Biochemist: The target is a protein tyrosine phosphatase from Streptomyces gilvosporeus: MVLIMHISFICTGNICRSPMAALVFQVHLRKAGIADRVSVTSAGTGAWHTGKRIDERAAHVLSARGYPVHHVAAQLGQRDLDANLFVAMDSSHVAALKERLRAAECSEVPEADERIRLLRSFSPE

The starting minibinder is: MSEEEFAYIEAFLEVFVEAVDEAREKADEEFLRQGKLPGEEDEEYLERWLELLIDISNKKMEEFLRKNPPLQ

Backbone model:
Amino acid sequence: MVLIMHISFICTGNICRSPMAALVFQVHLRKAGIADRVSVTSAGTGAWHTGKRIDERAAHVLSARGYPVHHVAAQLGQRDLDANLFVAMDSSHVAALKERLRAAECSEVPEADERIRLLRSFSPE
Amino acid sequence: MSEEEFAYIEAFLEVFVEAVDEAREKADEEFLRQGKLPGEEDEEYLERWLELLIDISNKKMEEFLRKNPPLQ
């Protein structure tokens, strides 16, 4: 039984799309009254931006609309690999995420495909 | 949490993901129509995508909650 659902938004650099989506989603969770049931993180498959804040123009749009802007770019690590669900921003993130899940969990991730949600416009169906 | 609550949050997330996708599609269309190259490297594109995401997700999530009140 999961006490708090953890959802992680994944992209490459973690200074643009994934943190923006995560911050907006967090506001929706609060408006719905379920934020205490969901933990939201975001991370990048690459490390070159680790420690950087969200893009300044994105921060301006968020703050002008009353949204939170706090974010520190993080490389995908164990915190995120334990998430119940992932939102991948494109298919390259899905492949990188699956590789990291296999390496981190050794062999016991039969649900990896069920845990990853990919934006439909990037999925070749 | 119960299976029902997990499924509810999952459905909530799926509607949000639809909004993210729609925002990108609309931002791409707007830029291409203007003869501009869409991409997150372009700060104007990123600002527009985020504005669309906020507006679209507000509409979709409000409708979802109206039709599907939280279980608790």
């Amino acid at each position: 039984m999961v006490l708090i659902m953890h959802i992680s938004f994944i992209c490459t650099g973690n200074i643009c799309r994934s943190p923006m989506a995560a911050l907006v989603f967090q506001v929706h969770l609060r408006k719905a009254g379920i934020a205490d049931r969901v933990s939201v993180t975001s991370a990048g498959t690459g490390a070159w931006h680790t420690g950087k804040r969200i893009d300044e123009r994105a921060a301006h749009v968020l703050s002008a609309r009353g949204y939170p802007v706090h974010h520190v770019a993080a490389q995908l690590g164990q915190r995120d690999l334990d998430a119940n669900l992932f939102v991948a921003m494109d298919s390259s993130h899905v492949a990188a995420l699956k590789e990291r899940l296999r390496a981190a969990e050794c062999s016991e991730v039969p649900e990896a495909d069920e845990r990853i949600r990919l934006l439909r416009s990037f999925s070749p169906e | 949490m119960s299976e029902e609550e997990f499924a509810y949050i999952e459905a909530f997330l799926e509607v949000f993901v639809e909004a993210v996708d729609e925002a990108r599609e609309k931002a791409d269309e707007e830029f291409l129509r203007q003869g501009k190259l869409p991409g997150e490297e372009d700060e104007e594109y990123l600002e527009r995508w985020l504005e669309l995401l906020i507006d679209i997700s507000n509409k979709k999530m409000e409708e979802f909650l109206r039709k599907n009140p939280p279980l608790q």

Structural biologist: Every structure and binding effect we discuss is computed, not measured.

Biochemist: Give me a call on M1F, I9T, V17W and I54V: keep, cut, or indifferent?

Structural biologist: Cut; predicted binding worsens. The binder's Phe1 loses the backbone hydrogen bond Met1 makes with target Val2. Its smaller Thr9 and Val54 give up target Val38 and Arg65, respectively. These losses may outweigh Trp17's new reach to target Ala88 and Met89.

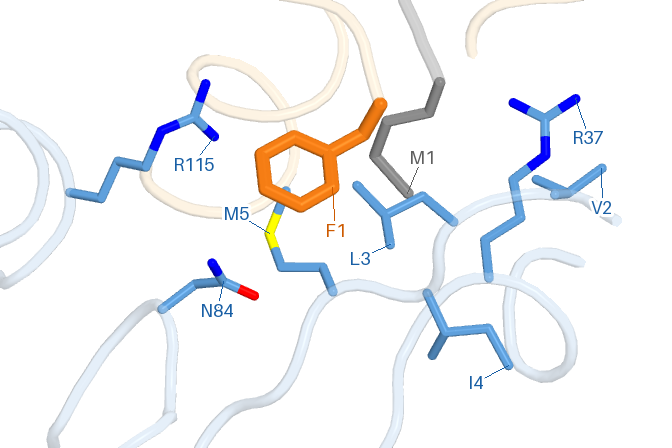
M1F near target Val2, Ile4 and Met5, with the old side chain gray, the new one orange and target residues blue. Each close-up shows one of several predicted models, with close polar atoms joined by dashes; some don't hold up in repeat predictions, and the text doesn't count them.

Biochemist: Would you expect V17I and D21E to help the binder engage?

Structural biologist: No, modelled engagement seems unaffected. In the binder's first helix, position 17 trades target Leu119 for Arg117. Glu21 keeps the hydrogen bond to target Arg120's backbone and adds packing there, without evident benefit. The baseline stays.

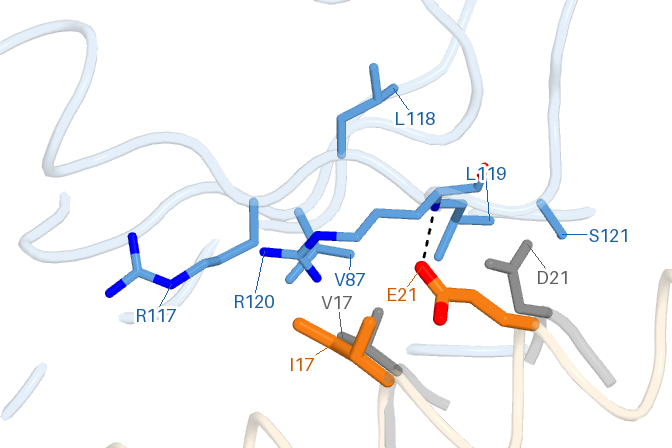
V17I and D21E beside target Val87, Arg117, Leu119 and Arg120.

Biochemist: Could V17P and P70A boost binding?

Structural biologist: No, predicted binding falls sharply. The binder cannot be placed reliably, so its new contacts are unknown. Proline lacks a backbone amide hydrogen and may disrupt the first helix where Val17 meets target Val87 and Leu119.

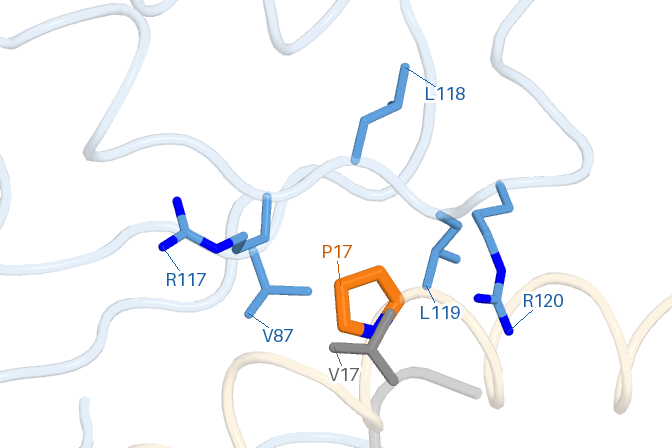
V17P overlaid on the baseline's pose, near target Val87 and Leu119.

Biochemist: Keep, cut, or indifferent on E10Q and P70T?

Structural biologist: Indifferent; computed binding is flat. The binder's neutral Gln10 exchanges a salt bridge with target Arg117 for packing against Leu85, suggesting that bridge is dispensable. Binder position 70 only grazes the target either way.

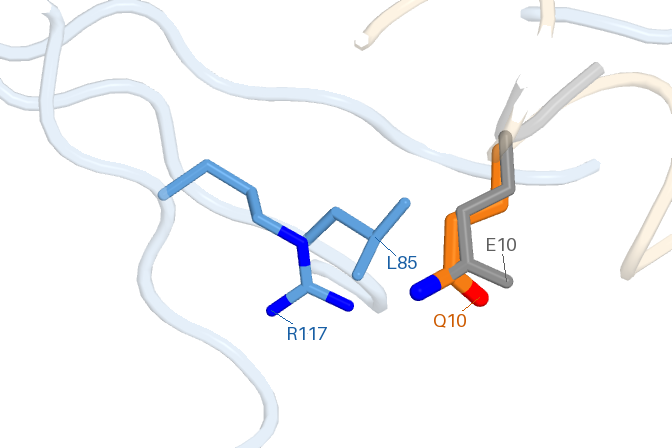
E10Q beside target Leu85 and Arg117.

Biochemist: Should E14D, V20F, D21E and L46N help engagement?

Structural biologist: Yes, they are predicted to help, and all four enter the baseline. Binder Val20 touches only target Leu119, whereas Phe20 also reaches Ala21 and Met89, plausibly filling hydrophobic space. The binder's Asp14 keeps the bridge to target Arg117, Glu21 adds packing against target Arg120, and Asn46 retains target Cys16 but not Met20. I suspect the ring, though nothing isolates it.

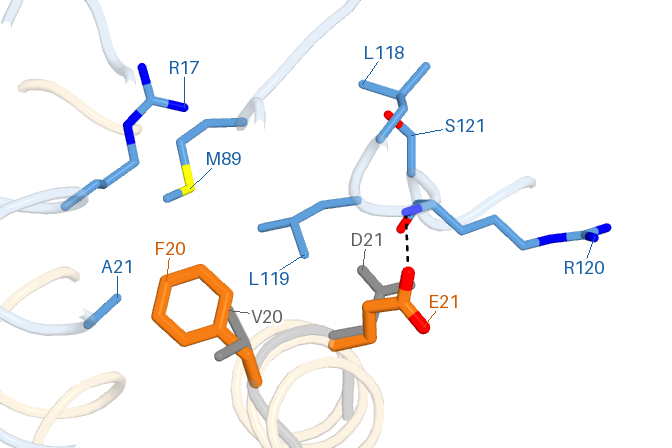
V20F and D21E among target Ala21, Met89, Leu119 and Arg120.

Biochemist: Could F16W and E21D raise affinity?

Structural biologist: No, expected affinity drops. Binder Phe16 nestles among target Phe9, Ala21, Val24, Phe25 and His28. Tryptophan loses Val24, perhaps because its larger ring fits awkwardly. Binder Asp21 gains a salt bridge to target Arg120, but the pair is discarded.

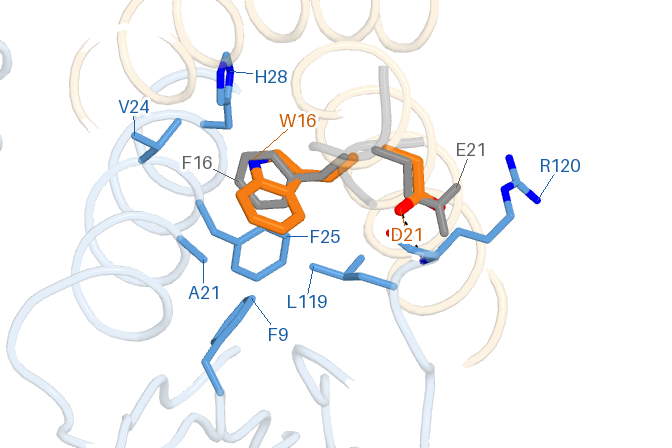
F16W and E21D with target Phe9, Val24, Phe25 and Arg120.

Biochemist: What's your call on Y8L, F12Y, L53F and I54V?

Structural biologist: Cut; predicted binding is far worse. Binder Tyr12 leaves target Phe25, His28 and Leu29, touching just Ala32 and Ile34. On the binder's second helix, position 53 switches from target Val24 to Met20. Added bulk may unsettle the fit, but no single replacement can be blamed.

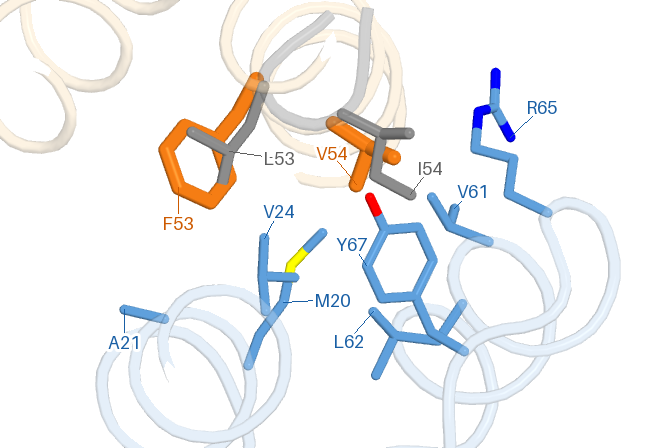
L53F and I54V near target Met20, Val24, Arg65 and Tyr67.

Biochemist: Would you expect F6V and D55E to help?

Structural biologist: No, engagement looks unchanged in the prediction. The binder's smaller Val6 keeps target Met5 while losing Val2 and Asn84, and its Glu55 loses the salt bridge to target Arg65. Those contacts appear expendable.

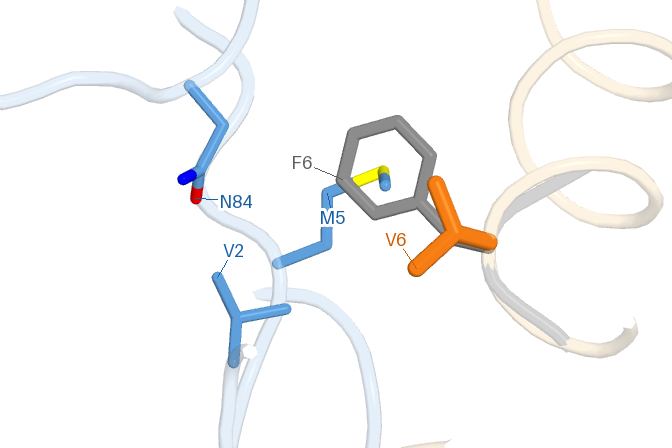
F6V beside target Val2, Met5 and Asn84.

Biochemist: Could E41Y and W49F strengthen binding?

Structural biologist: Yes, modelled binding improves, and both join the baseline. In the binder's connecting loop, Glu41 has no lasting contact, whereas Tyr41 lies against target Ile15 and Cys16. Binder Phe49 keeps target Met20 and releases Arg17. Either the added loop packing or the smaller ring could be responsible.

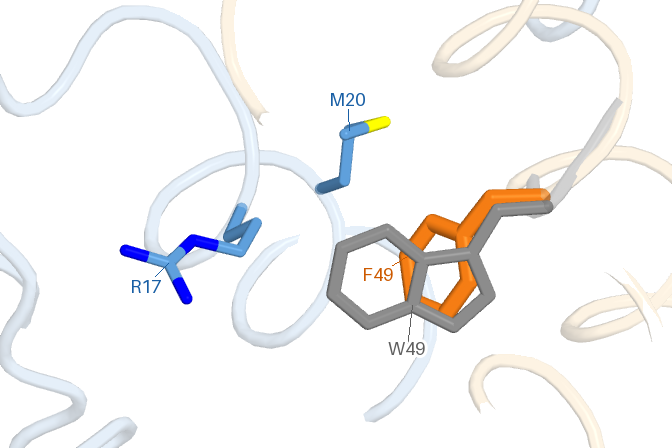
W49F beside target Arg17 and Met20.

Biochemist: Keep, cut, or indifferent on Y8F, F49Y, L50M and S57K?

Structural biologist: Cut; computed binding worsens greatly. Binder Tyr49 loses target Met20, and binder Met50 abandons target Met20, Ala58 and Leu62, touching Val61 and Arg65. A polar hydroxyl and an unbranched chain may suit this hydrophobic patch poorly, even with binder Lys57 adding a hydrogen bond to target Tyr67.

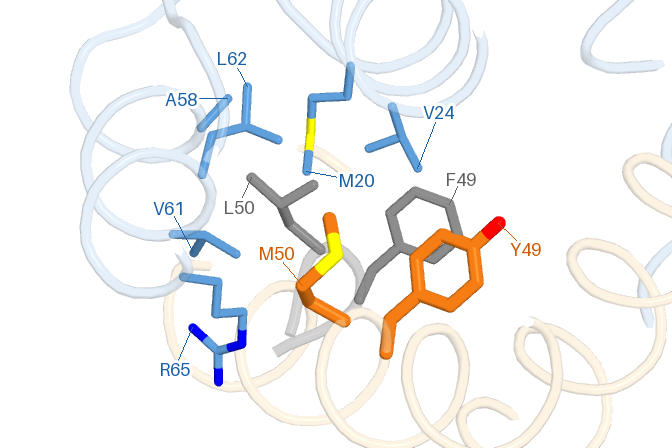
F49Y and L50M near target Met20, Ala58, Val61 and Leu62.

Biochemist: Would E5L, F16H, R24H and E29W aid engagement?

Structural biologist: No, they are predicted to hinder it severely. Binder Leu5 cannot keep the salt bridge to target Arg37, and binder His24 loses the hydrogen bond to target Arg120's backbone. The binder's His16 bonds to target Ala21's backbone but loses His28; its smaller, polar ring may fill that pocket poorly.

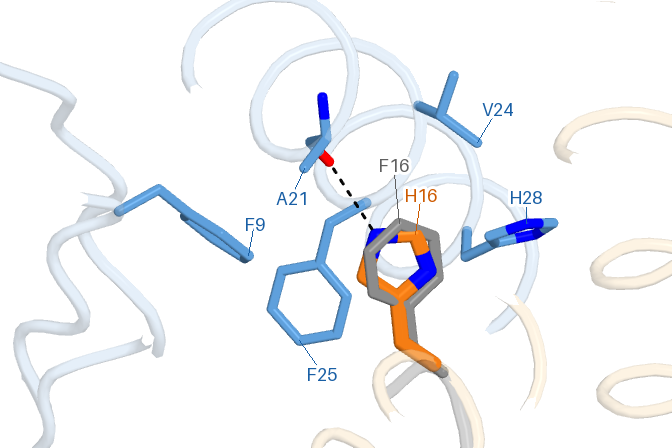
F16H among target Phe9, Ala21, Val24, Phe25 and His28.

Biochemist: Could F16Y, E21D, Y41E and N46P boost affinity?

Structural biologist: No, predicted affinity stays level, so the baseline stands. Binder Tyr16 preserves phenylalanine's packing and hydrogen-bonds to the backbone of target Ala21 and Phe25, which may accommodate its hydroxyl. Binder Glu41 loses target Ile15 and Cys16, so that packing is either minor or compensated.

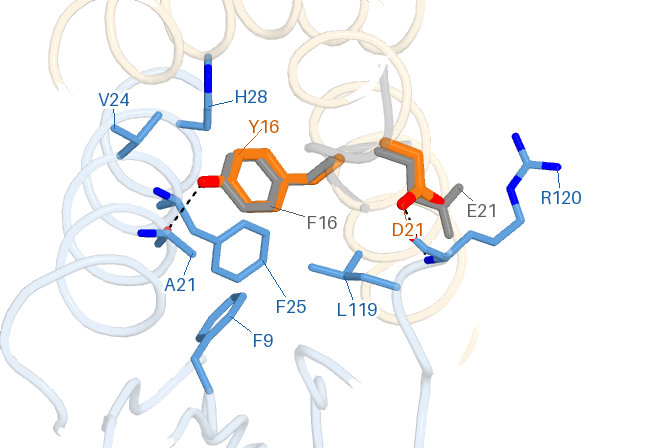
F16Y and E21D with target Ala21, Phe25, Leu119 and Arg120.

Biochemist: Give me a call on F6M, F12H, E25D and E29T.

Structural biologist: Indifferent; modelled binding is flat. Binder His12 loses the same contacts as Tyr12, so that loss alone hardly explains the earlier drop. Meanwhile, binder Asp25 gains a salt bridge to target Arg120 and a hydrogen bond to Ser123's backbone, possibly offsetting a cost.

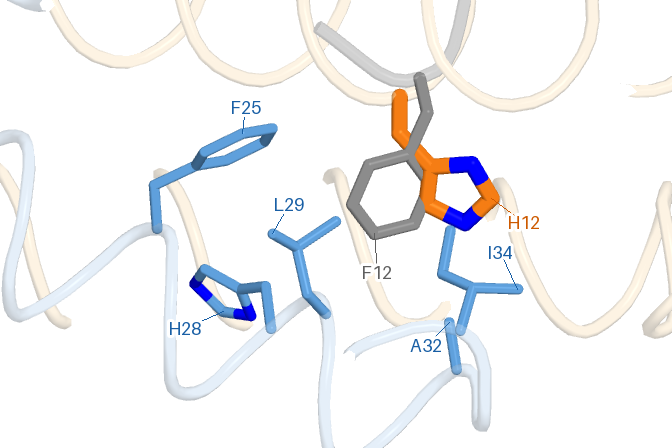
F12H near target Phe25, His28, Leu29, Ala32 and Ile34.

Biochemist: Do you expect R24M, E25G, E47N and D55R to help?

Structural biologist: No, computed engagement weakens. The binder's Met24 loses the hydrogen bond to target Arg120, its Gly25 loses target Phe122, and its Asn47 and Arg55 lose salt bridges to target Arg57 and Arg65. Removing acids may be unfavorable near so many arginines, and glycine may loosen the helix.

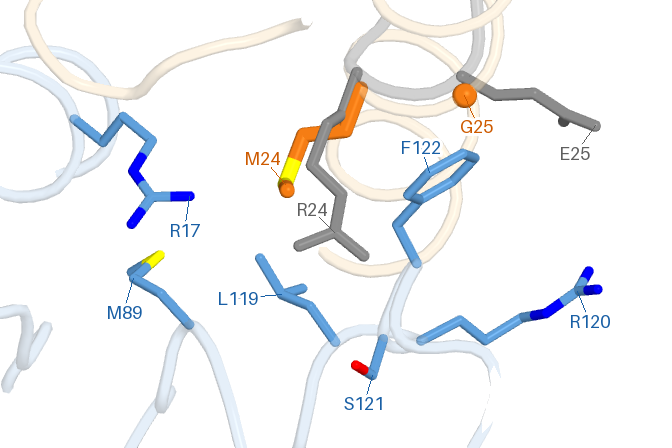
R24M and E25G beside target Leu119, Arg120 and Phe122.

Biochemist: Could M1Q and D55I tighten binding?

Structural biologist: No, they reduce predicted binding. Binder Gln1 loses methionine's packing against target Val2, Ile4 and Met5, along with the backbone hydrogen bond. Binder Ile55 loses the bridge to target Arg65, but Glu55 does so without apparent harm, which points tentatively to position 1.

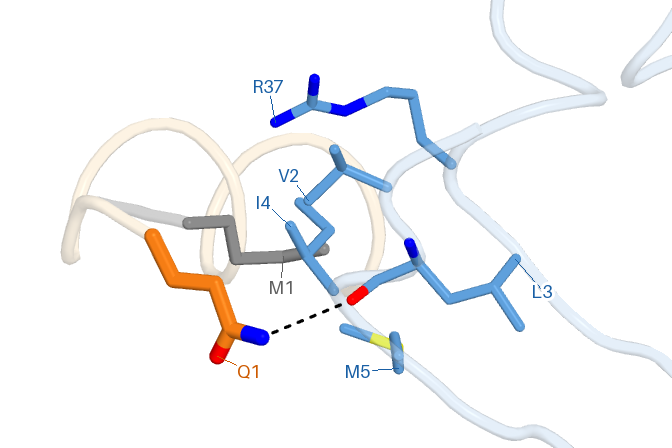
M1Q beside target Val2, Ile4 and Met5.

Biochemist: Keep, cut, or indifferent on F12N, L32A, Y41L and E43Y?

Structural biologist: Cut; expected binding is much worse, and the binder shifts position. Its small, polar Asn12 only brushes the patch Phe12 covers. Its Leu41 loses target Ile15 and Cys16, and its Tyr43 touches target Arg57 without the salt bridge. These losses may add up.

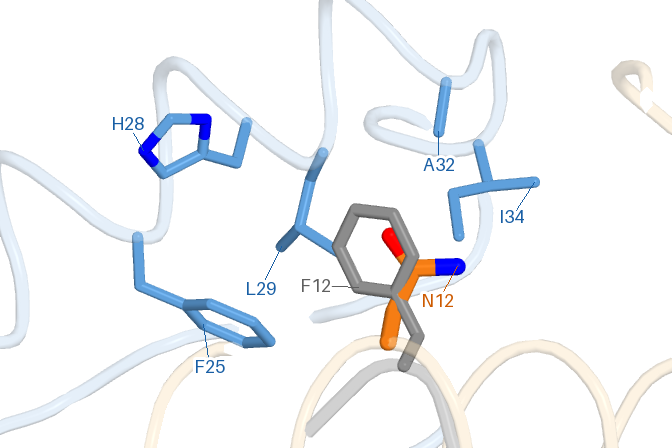
F12N near target Phe25, His28, Leu29 and Ala32.

Biochemist: Which design comes out best?

Structural biologist: The one carrying E14D, V20F, D21E, E41Y, L46N and W49F, with a confidently modelled interface and far better predicted binding than the start: MSEEEFAYIEAFLDVFVEAFEEAREKADEEFLRQGKLPGEYDEEYNERFLELLIDISNKKMEEFLRKNPPLQ

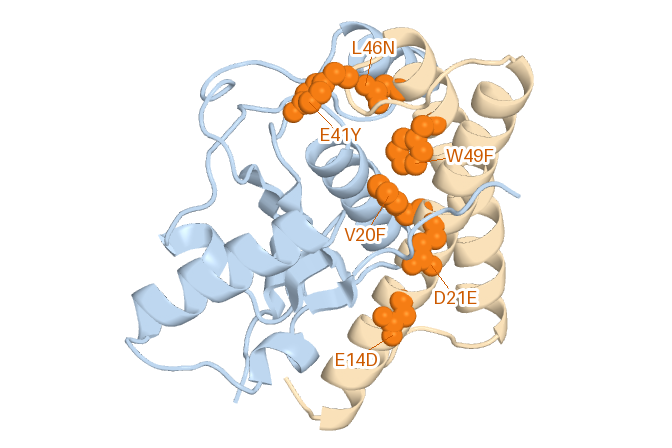
The final complex, with the target pale blue, the binder pale orange and changed side chains as orange spheres.

Biochemist: So what does this target want from a binder?

Structural biologist: The predictions favor a hydrophobic face across both helices, though grouped replacements leave individual roles uncertain. On the first helix, they favor phenylalanine or tyrosine at 16, against target Phe9 and Phe25, and Phe20 against target Met89 and Leu119. Binder Phe12 and Leu13 extend that face, with histidine tolerated at 12 in one combination. On the second helix, Phe49 and Leu50 cover target Met20.

At the edges, they favor binder Met1 against the target's N-terminus, binder Arg24 bonded to target Arg120's backbone, and acids facing target Arg37, Arg57 and Arg120. The binder's Tyr41 may help, while its salt bridges from 10 and 55 seem optional.

They argue against proline at binder position 17, tryptophan or histidine at 16, tyrosine or asparagine at 12, and combinations that uncover target Met20 or strip away several acids.